# Fitting a minibinder to a perlucin-like protein

A tryptophan, with its broad double ring, sits on a helix of a perlucin-like protein from the oyster Saccostrea, near loops that mix oily and polar residues. This protein is the target for an 89-residue helical minibinder.

Target sequence: MPPKTFVLFLLLVTCMEHIQACRDGWVQHQDKCYMFSMLAEPWPAASSICQAYHTYLAEPKTMSEMNFISGFAEHLGKDYWLGISDIINENHWVYSSNMDDISINNWGKNEPNGHTGENCVLAVAGLHYKWEDYPCDTVKPFVCEMPLGSDSGESVIG

Starting binder sequence: NIYIKMAIFLLKELKQRSNNPNQKEVAEKLIKILQKIQDDDDDDDDDDELYKELRSLAREFYKIMKNDIDDDDVREVLLFLIYILASMQ

The predicted pose of the binder on its target:
């Protein structure tokens, strides 16, 4: 016969196990964690660094997410690589992790204006973090993202 | 290049477990072109043809595998292909 107190305790324990935090040095917005790099790299190296954290270059799906990235990046004052490219199909801009079409428009005026040589998307400080297409070998800082709680960021007791 | 080796490994796993001839065929074509790129360490001027072929096969892979995009291996292959293509520019 489980008392109501025991059932409430199980509910609280289950709730506490679903409380999740980002890794040290990562910042939370909604259900995602972001890391704004101190290093600058070409786009493919930036992508590889994010993958070494078991994450990927940031893929803003909503203007709320993009506005958060922009607002935080403005405090740092640097341009940032995003996980958006037309590498596979010229002029067809997709998120790199799954090839979905971009779901928001944050292009700068007259952007994208590059062609075969400018296949990677940069959020540009001088444009209030509007997007430009840039050569992927350009050296820039980058943003990694991961879903909140997708990795065991909780301490392992044992 | 570790990403080429990892992409080949995952493509071999996908090819082995698939029951779809089109998935097997595109995986095999990708394995062959990636092996060619991995072995071709001195022909920078011919990389444009390899780039175009890899890019075309990556597009075909996405089209054929898009109903399996929730598979972690399919997503990881796509990410590795994008990395490899970006590095060849």
């Amino acid at each position: 016969m489980p008392p109501k107190t025991f059932v409430l305790f199980l509910l609280l324990v289950t709730c506490m196990e679903h409380i999740q935090a980002c890794r040290d040095g990562w910042v939370q917005h909604q259900d995602k964690c972001y890391m704004f790099s101190m290093l600058a790299e070409p786009w493919p190296a930036a992508s590889s660094i994010c993958q070494a954290y078991h994450t990927y270059l940031a893929e803003p799906k909503t203007m709320s997410e993009m506005n958060f990235i922009s607002g935080f990046a403005e405090h740092l004052g640097k341009d940032y690589w995003l996980g958006i490219s037309d590498i596979i199909n010229e002029n067809h801009w997709v998120y790199s992790s799954n090839m979905d079409d971009i779901s928001i428009n944050n292009w700068g005026k007259n952007e994208p204006n590059g062609h075969t040589g400018e296949n990677c998307v940069l959020a540009v400080a001088g444009l209030h973090y509007k997007w430009e297409d840039y050569p992927c070998d350009t050296v820039k800082p980058f943003v990694c993202e991961m879903p909140l709680g997708s990795d065991s960021g909780e301490s392992v007791i044992g | 290049n570790i990403y080429i080796k990892m992409a080949i490994f995952l493509l071999k796993e996908l090819k082995q477990r698939s029951n779809n001839p089109n998935q097997k065929e595109v995986a095999e074509k990708l394995i062959k072109i990636l092996q060619k790129i991995q072995d071709d360490d001195d022909d920078d001027d011919d990389d444009d043809e390899l780039y175009k072929e890899l890019r075309s096969l990556a597009r075909e892979f996405y089209k054929i595998m898009k109903n399996d995009i929730d598979d972690d291996d399919v997503r990881e292959v796509l990410l590795f292909l994008i990395y490899i293509l970006a590095s060849m520019q």

Every structure here is computed, and each change in binding reflects a model's judgment of the interface rather than a measurement.

## The binder's third and fourth helices

The first design makes the replacement Ala86Phe in helix 4. The starting binder cannot be placed reliably on the target, so its residues have no known contacts. The variant is predicted to perform worse than the start. It also lacks a dependable placement, leaving the decline unexplained.

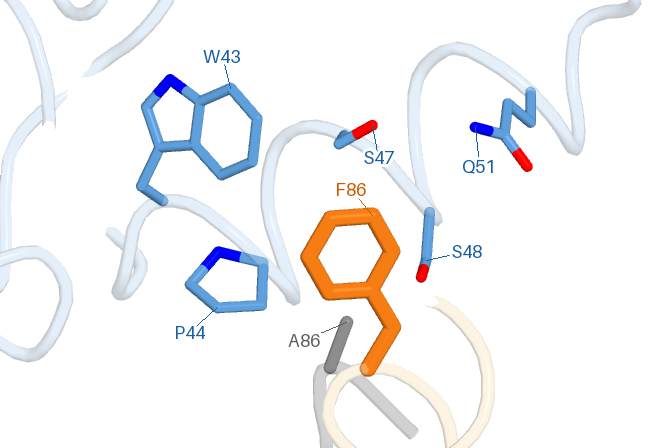
Ala86Phe near target Trp43 and Pro44, with the old binder laid onto the new pose, the old side chain gray, the new one orange and target residues blue. Each close-up shows one of several predicted models, with close polar atoms joined by dashes; the discussion ignores those that don't recur across predictions.

Tyr62Phe removes a hydroxyl from helix 3 of the starting binder. Our calculations indicate that it is roughly neutral toward complex formation. The phenylalanine rests against target Met99, but is not kept.

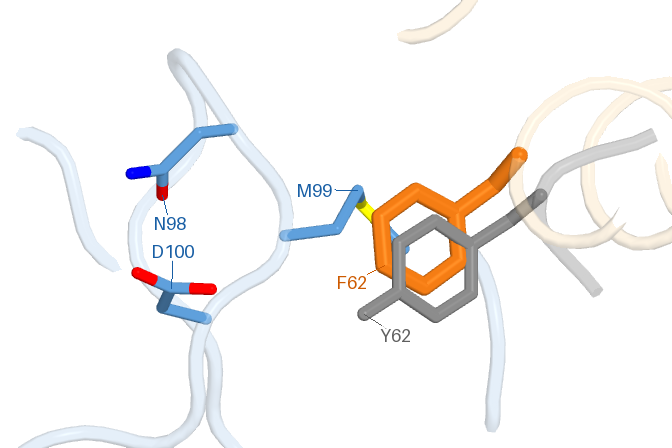
Tyr62Phe beside target Asn98, Met99 and Asp100.

Tyr62Met swaps the same ring for a flexible chain. Our model estimates that binding hardly changes, so tyrosine stays. Methionine reaches target Ile88 and Met99, suggesting that several greasy shapes serve about equally here.

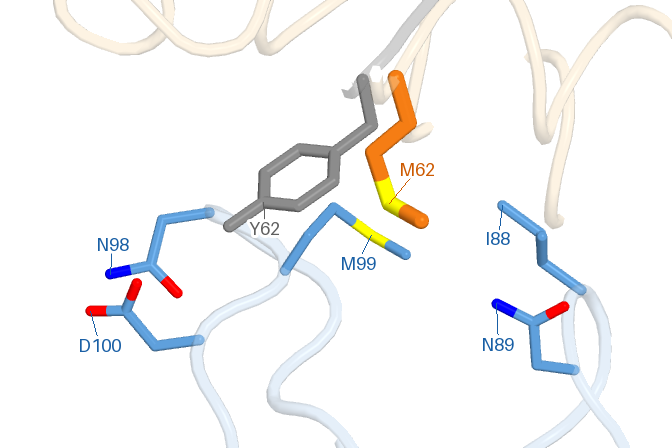
Tyr62Met near target Ile88 and Met99.

With Arg59Val, which trades a long, charged side chain in helix 3 for a short, oily one, predicted binding suffers. Neither version settles convincingly on the target, so contacts offer no explanation.

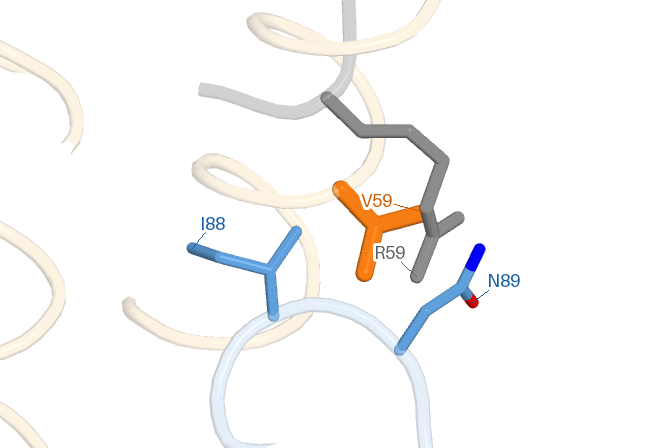
Arg59Val near target Ile88 and Asn89.

Tyr83Phe removes a hydroxyl from helix 4. The variant is expected to perform on par with the start, which remains the best design so far. The ring only grazes target Pro44 and Ser48, perhaps too lightly to matter.

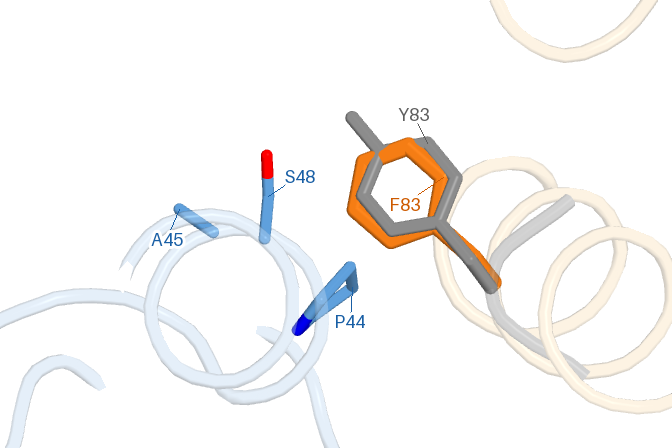
Tyr83Phe near target Pro44, Ala45 and Ser48.

The next design combines Pro21Gly in helix 2, Arg59Lys in helix 3 and Phe80Asp in helix 4. Our calculations indicate that the trio favors complex formation, and all three are carried forward. Lys59 lies against target Asn89, while Gly21 and Asp80 make no consistent contact. Those two might act through the binder's own fold, but no single replacement can be credited.

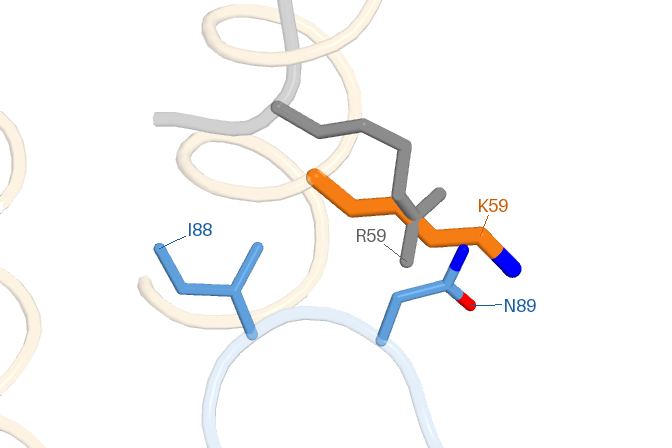
Arg59Lys beside target Ile88 and Asn89.

## Along the target's helix and neighboring loops

Tyr83Ile replaces a ring that now leans on target Pro44 and Ser48. Our model estimates a large boost to binding, making this the best design so far. Ile83 meets target Ser47, and binder Leu79 gains contact with target Tyr56. A compact, branched side chain may let helix 4 seat better than a ring does, although phenylalanine was tried in a different background.

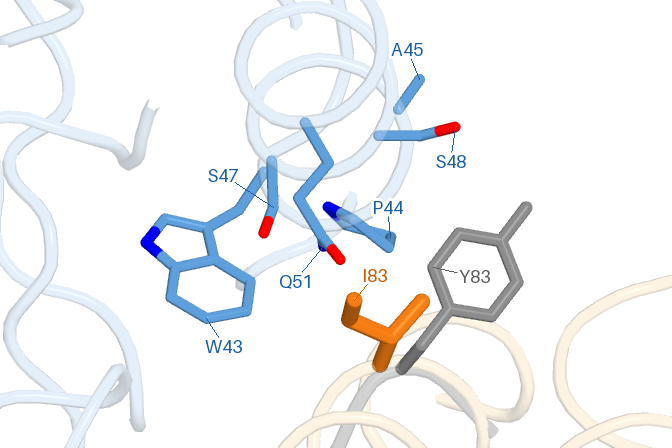
Tyr83Ile with target Pro44, Ser47 and Ser48.

Tyr62His, Ile82Met and Leu85Val come together. Tyr62 touches target Met99; on helix 4, Ile82 nestles among target Trp43, Ile87, Ile88 and Ser96, and Leu85 meets target Ile87. Predicted binding suffers badly. The binder loses its reliable placement, possibly because several nonpolar contacts change at once.

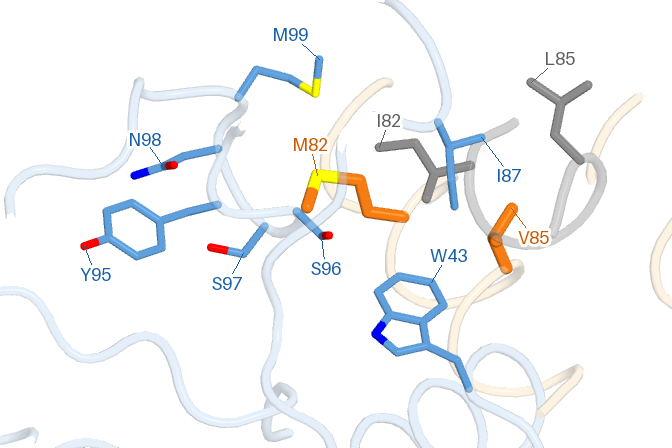
Ile82Met and Leu85Val laid onto the earlier design's pose, near target Trp43, Ile87 and Ser96.

Leu78Phe, Leu85Pro and Ala86Ser all alter helix 4, where Leu78 touches target Met99, Leu85 target Ile87, and Ala86 target Trp43 and Pro44. The variant is predicted to perform far worse than the best design so far. No trustworthy complex emerges. Proline tends to disrupt helices and is a plausible cause, though its effect is not isolated.

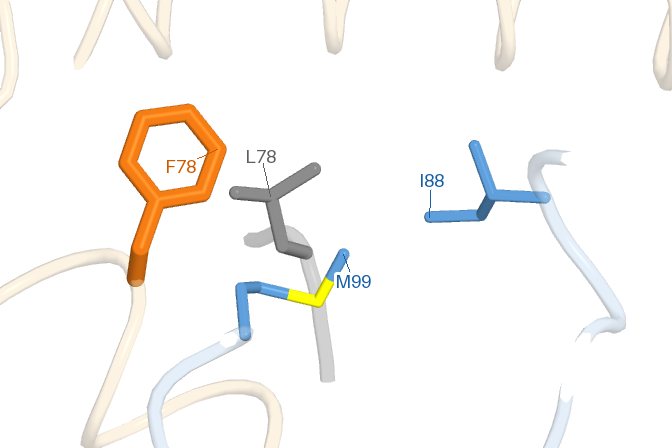
Leu78Phe laid onto the earlier design's pose, near target Ile88 and Met99.

Glu76Tyr, Ile82Tyr and Ala86Phe put three rings on helix 4. Glu76 just brushes target Gln51, while the other two positions adjoin target Trp43. Our calculations indicate that the set strongly disfavors complex formation. The binder's placement becomes uncertain, perhaps from crowding around the tryptophan.

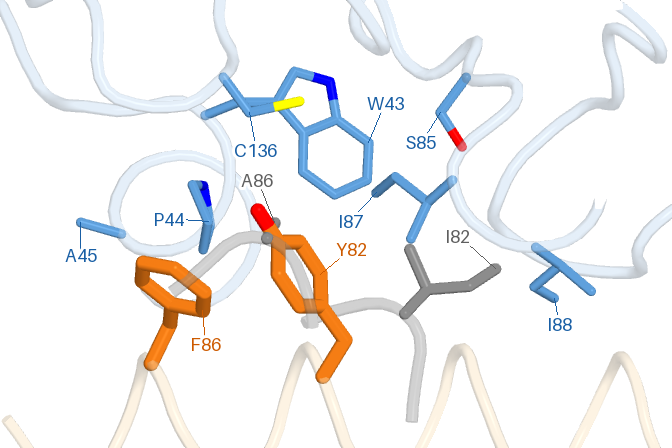
Ile82Tyr and Ala86Phe near target Trp43, Pro44 and Ile87.

## The pocket beside target Trp43 and its rim

Ile82Gln puts an amide where isoleucine touches target Trp43, Ile87, Ile88 and Ser96. Predicted binding improves, and glutamine joins the best design so far. It keeps all those neighbors and adds hydrogen bonds to target Ser85 and the backbone of target Ser96. The likely gain comes from pairing with polar groups in an otherwise oily pocket, which isoleucine's side chain cannot do.

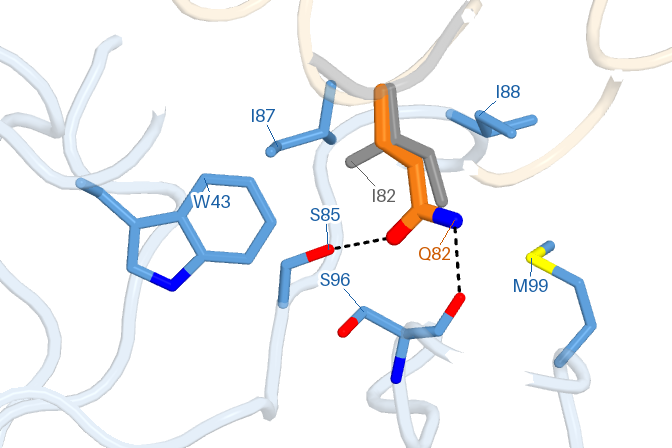
Ile82Gln among target Trp43, Ser85, Ile87, Ile88 and Ser96.

Next come Tyr3Phe, Arg55Gln and Leu78Tyr. Tyr3, in helix 1, hydrogen-bonds to target Ser48, and Leu78 touches target Met99. Arg55, in helix 3, bonds to the target backbone at Asp86 and Ile87, lies against Ile88 and forms a salt bridge with Glu90. Our model estimates that the combination diminishes binding.

Phe3 still touches target Ser48 but loses the hydrogen bond, and Tyr78 stays on target Met99. Gln55 retains only the links to target Ile87 and Ile88. The lost polar interactions probably matter, though their individual costs are unknown.

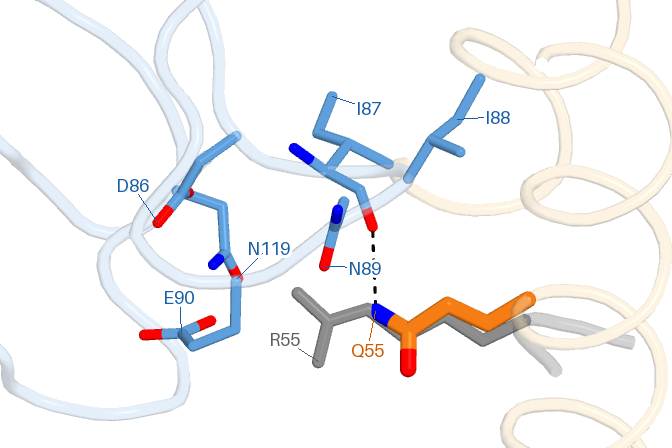
Arg55Gln beside target Asp86, Ile87, Ile88 and Glu90.

Leu85Asn makes the side chain resting on target Ile87 polar. This variant is expected to perform far worse than the best design so far. It has no dependable placement, suggesting that the target isoleucine needs a hydrocarbon partner. Asparagine's weaker tendency to form helices may contribute too.

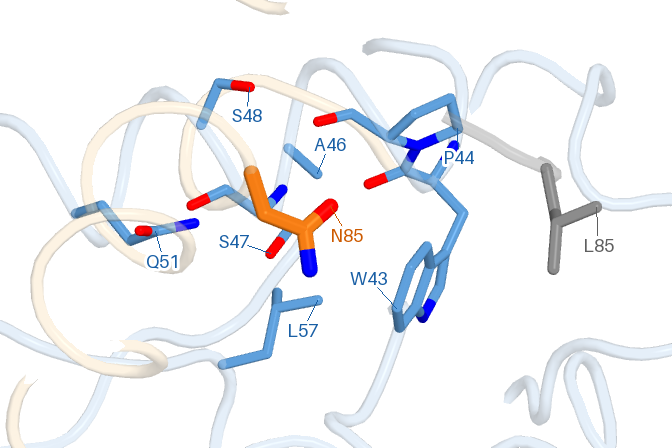
Leu85Asn laid onto the earlier design's pose, with target Trp43, Pro44 and Ser47.

Gln82Tyr exchanges the amide bonded to target Ser85 and Ser96 for a hydroxyl-bearing ring. Our calculations indicate that this heavily disfavors complex formation. The binder can no longer be positioned reliably, probably because tyrosine is too bulky and rigid for the pocket.

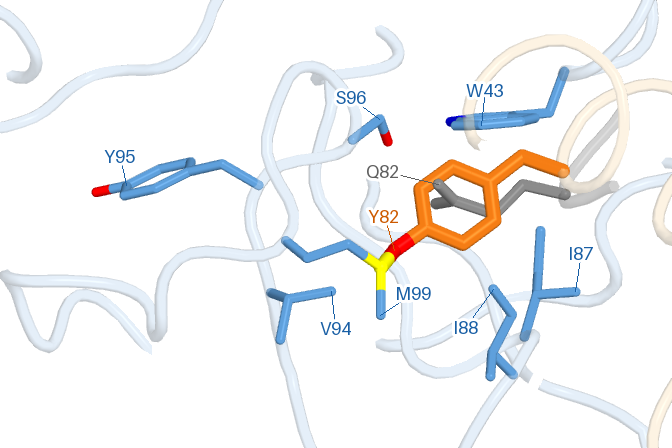
Gln82Tyr near target Trp43, Ile87, Ile88 and Ser96.

Gln82His offers the same pocket a smaller polar ring. Our model estimates that binding falls sharply. Histidine keeps glutamine's nonpolar contacts and adds target Met99, but the hydrogen bonds disappear and binder Leu79 loses target Tyr56. Filling the pocket seems insufficient unless the polar atoms reach their partners.

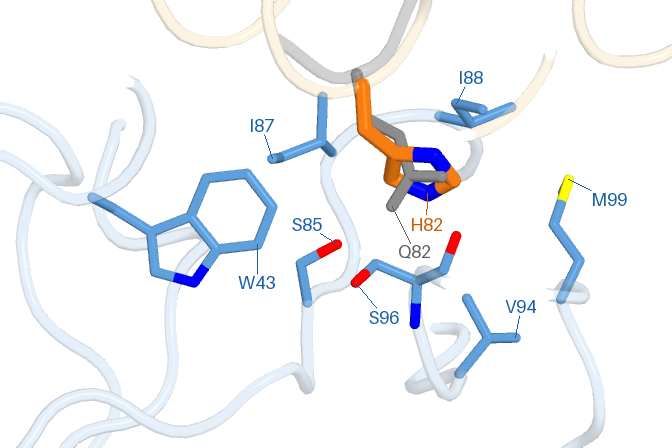
Gln82His among target Trp43, Ser85, Ser96 and Met99.

Arg75His, Ala86Leu and Ser87Trp span helix 4. Arg75 touches target Asn98, Ala86 sits against target Trp43, Pro44 and Cys136, and Ser87 skims target Pro44. Predicted binding suffers greatly.

New contacts do form: His75 reaches target Tyr56 and bonds to the backbone of target Ser97, and Leu86 adds target Ile87, though Trp87 finds no lasting partner. However, binder Gln82, Ile83 and Gln89 lose their respective links to target Trp43, Ser47 and Asn119. The added bulk may shift the helix, trading useful contacts for poorer ones.

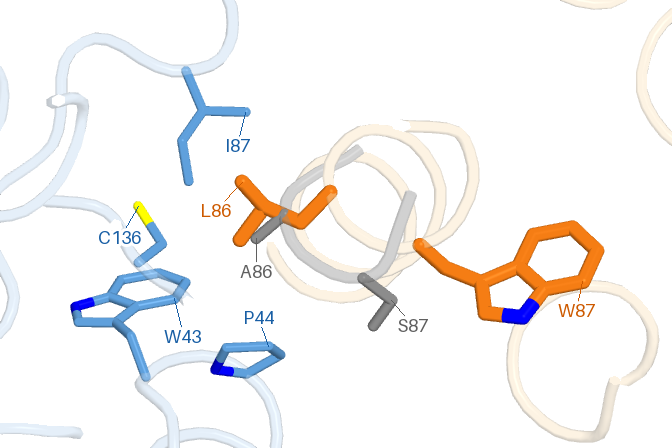
Ala86Leu and Ser87Trp near target Trp43, Pro44, Ile87 and Cys136.

Leu85Phe enlarges the oily side chain on target Ile87. The variant is predicted to perform far worse than the best design so far. Phe85 keeps that contact, and both it and binder Lys59 reach target Ile88. Meanwhile, binder Arg55 loses its bond to the backbone of target Asp86 and its salt bridge with target Glu90. The ring plausibly changes how this loop meets the binder.

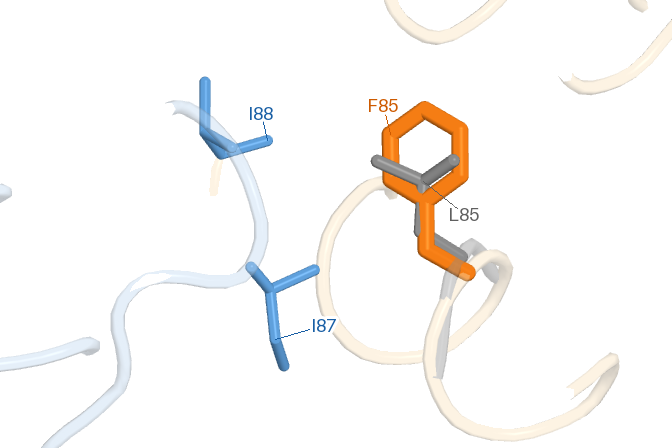
Leu85Phe beside target Ile87 and Ile88.

## The whole interface

The best design overall carries Pro21Gly, Arg59Lys, Phe80Asp, Ile82Gln and Tyr83Ile. It has a confidently modelled interface and is predicted to bind far better than the start.

Final binder sequence: NIYIKMAIFLLKELKQRSNNGNQKEVAEKLIKILQKIQDDDDDDDDDDELYKELRSLAKEFYKIMKNDIDDDDVREVLLDLQIILASMQ

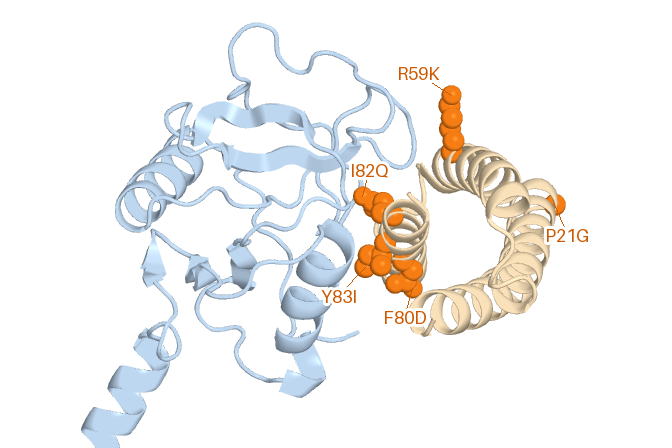
The final complex, with the target pale blue, the binder pale orange and side chains that differ from the start as orange spheres.

The predictions favor a closely fitted helix 4. Position 82 does best with glutamine, which lies against target Trp43 while bonding to target Ser85 and Ser96. Position 83 prefers isoleucine to tyrosine, and position 85 favors leucine against target Ile87. A small alanine appears to suit position 86, though most of that evidence comes from combined replacements.

Around this core, the modelled interface pairs binder Arg55 with the target loop from Asp86 to Glu90, where a long, positive side chain seems useful. Binder Tyr3 and Gln89 add hydrogen bonds, while Tyr62, Ile69 and Leu78 give target Met99 nonpolar company. The predictions argue against rings at 82, asparagine or phenylalanine at 85, and added bulk that gains contacts at the expense of existing hydrogen bonds and the salt bridge.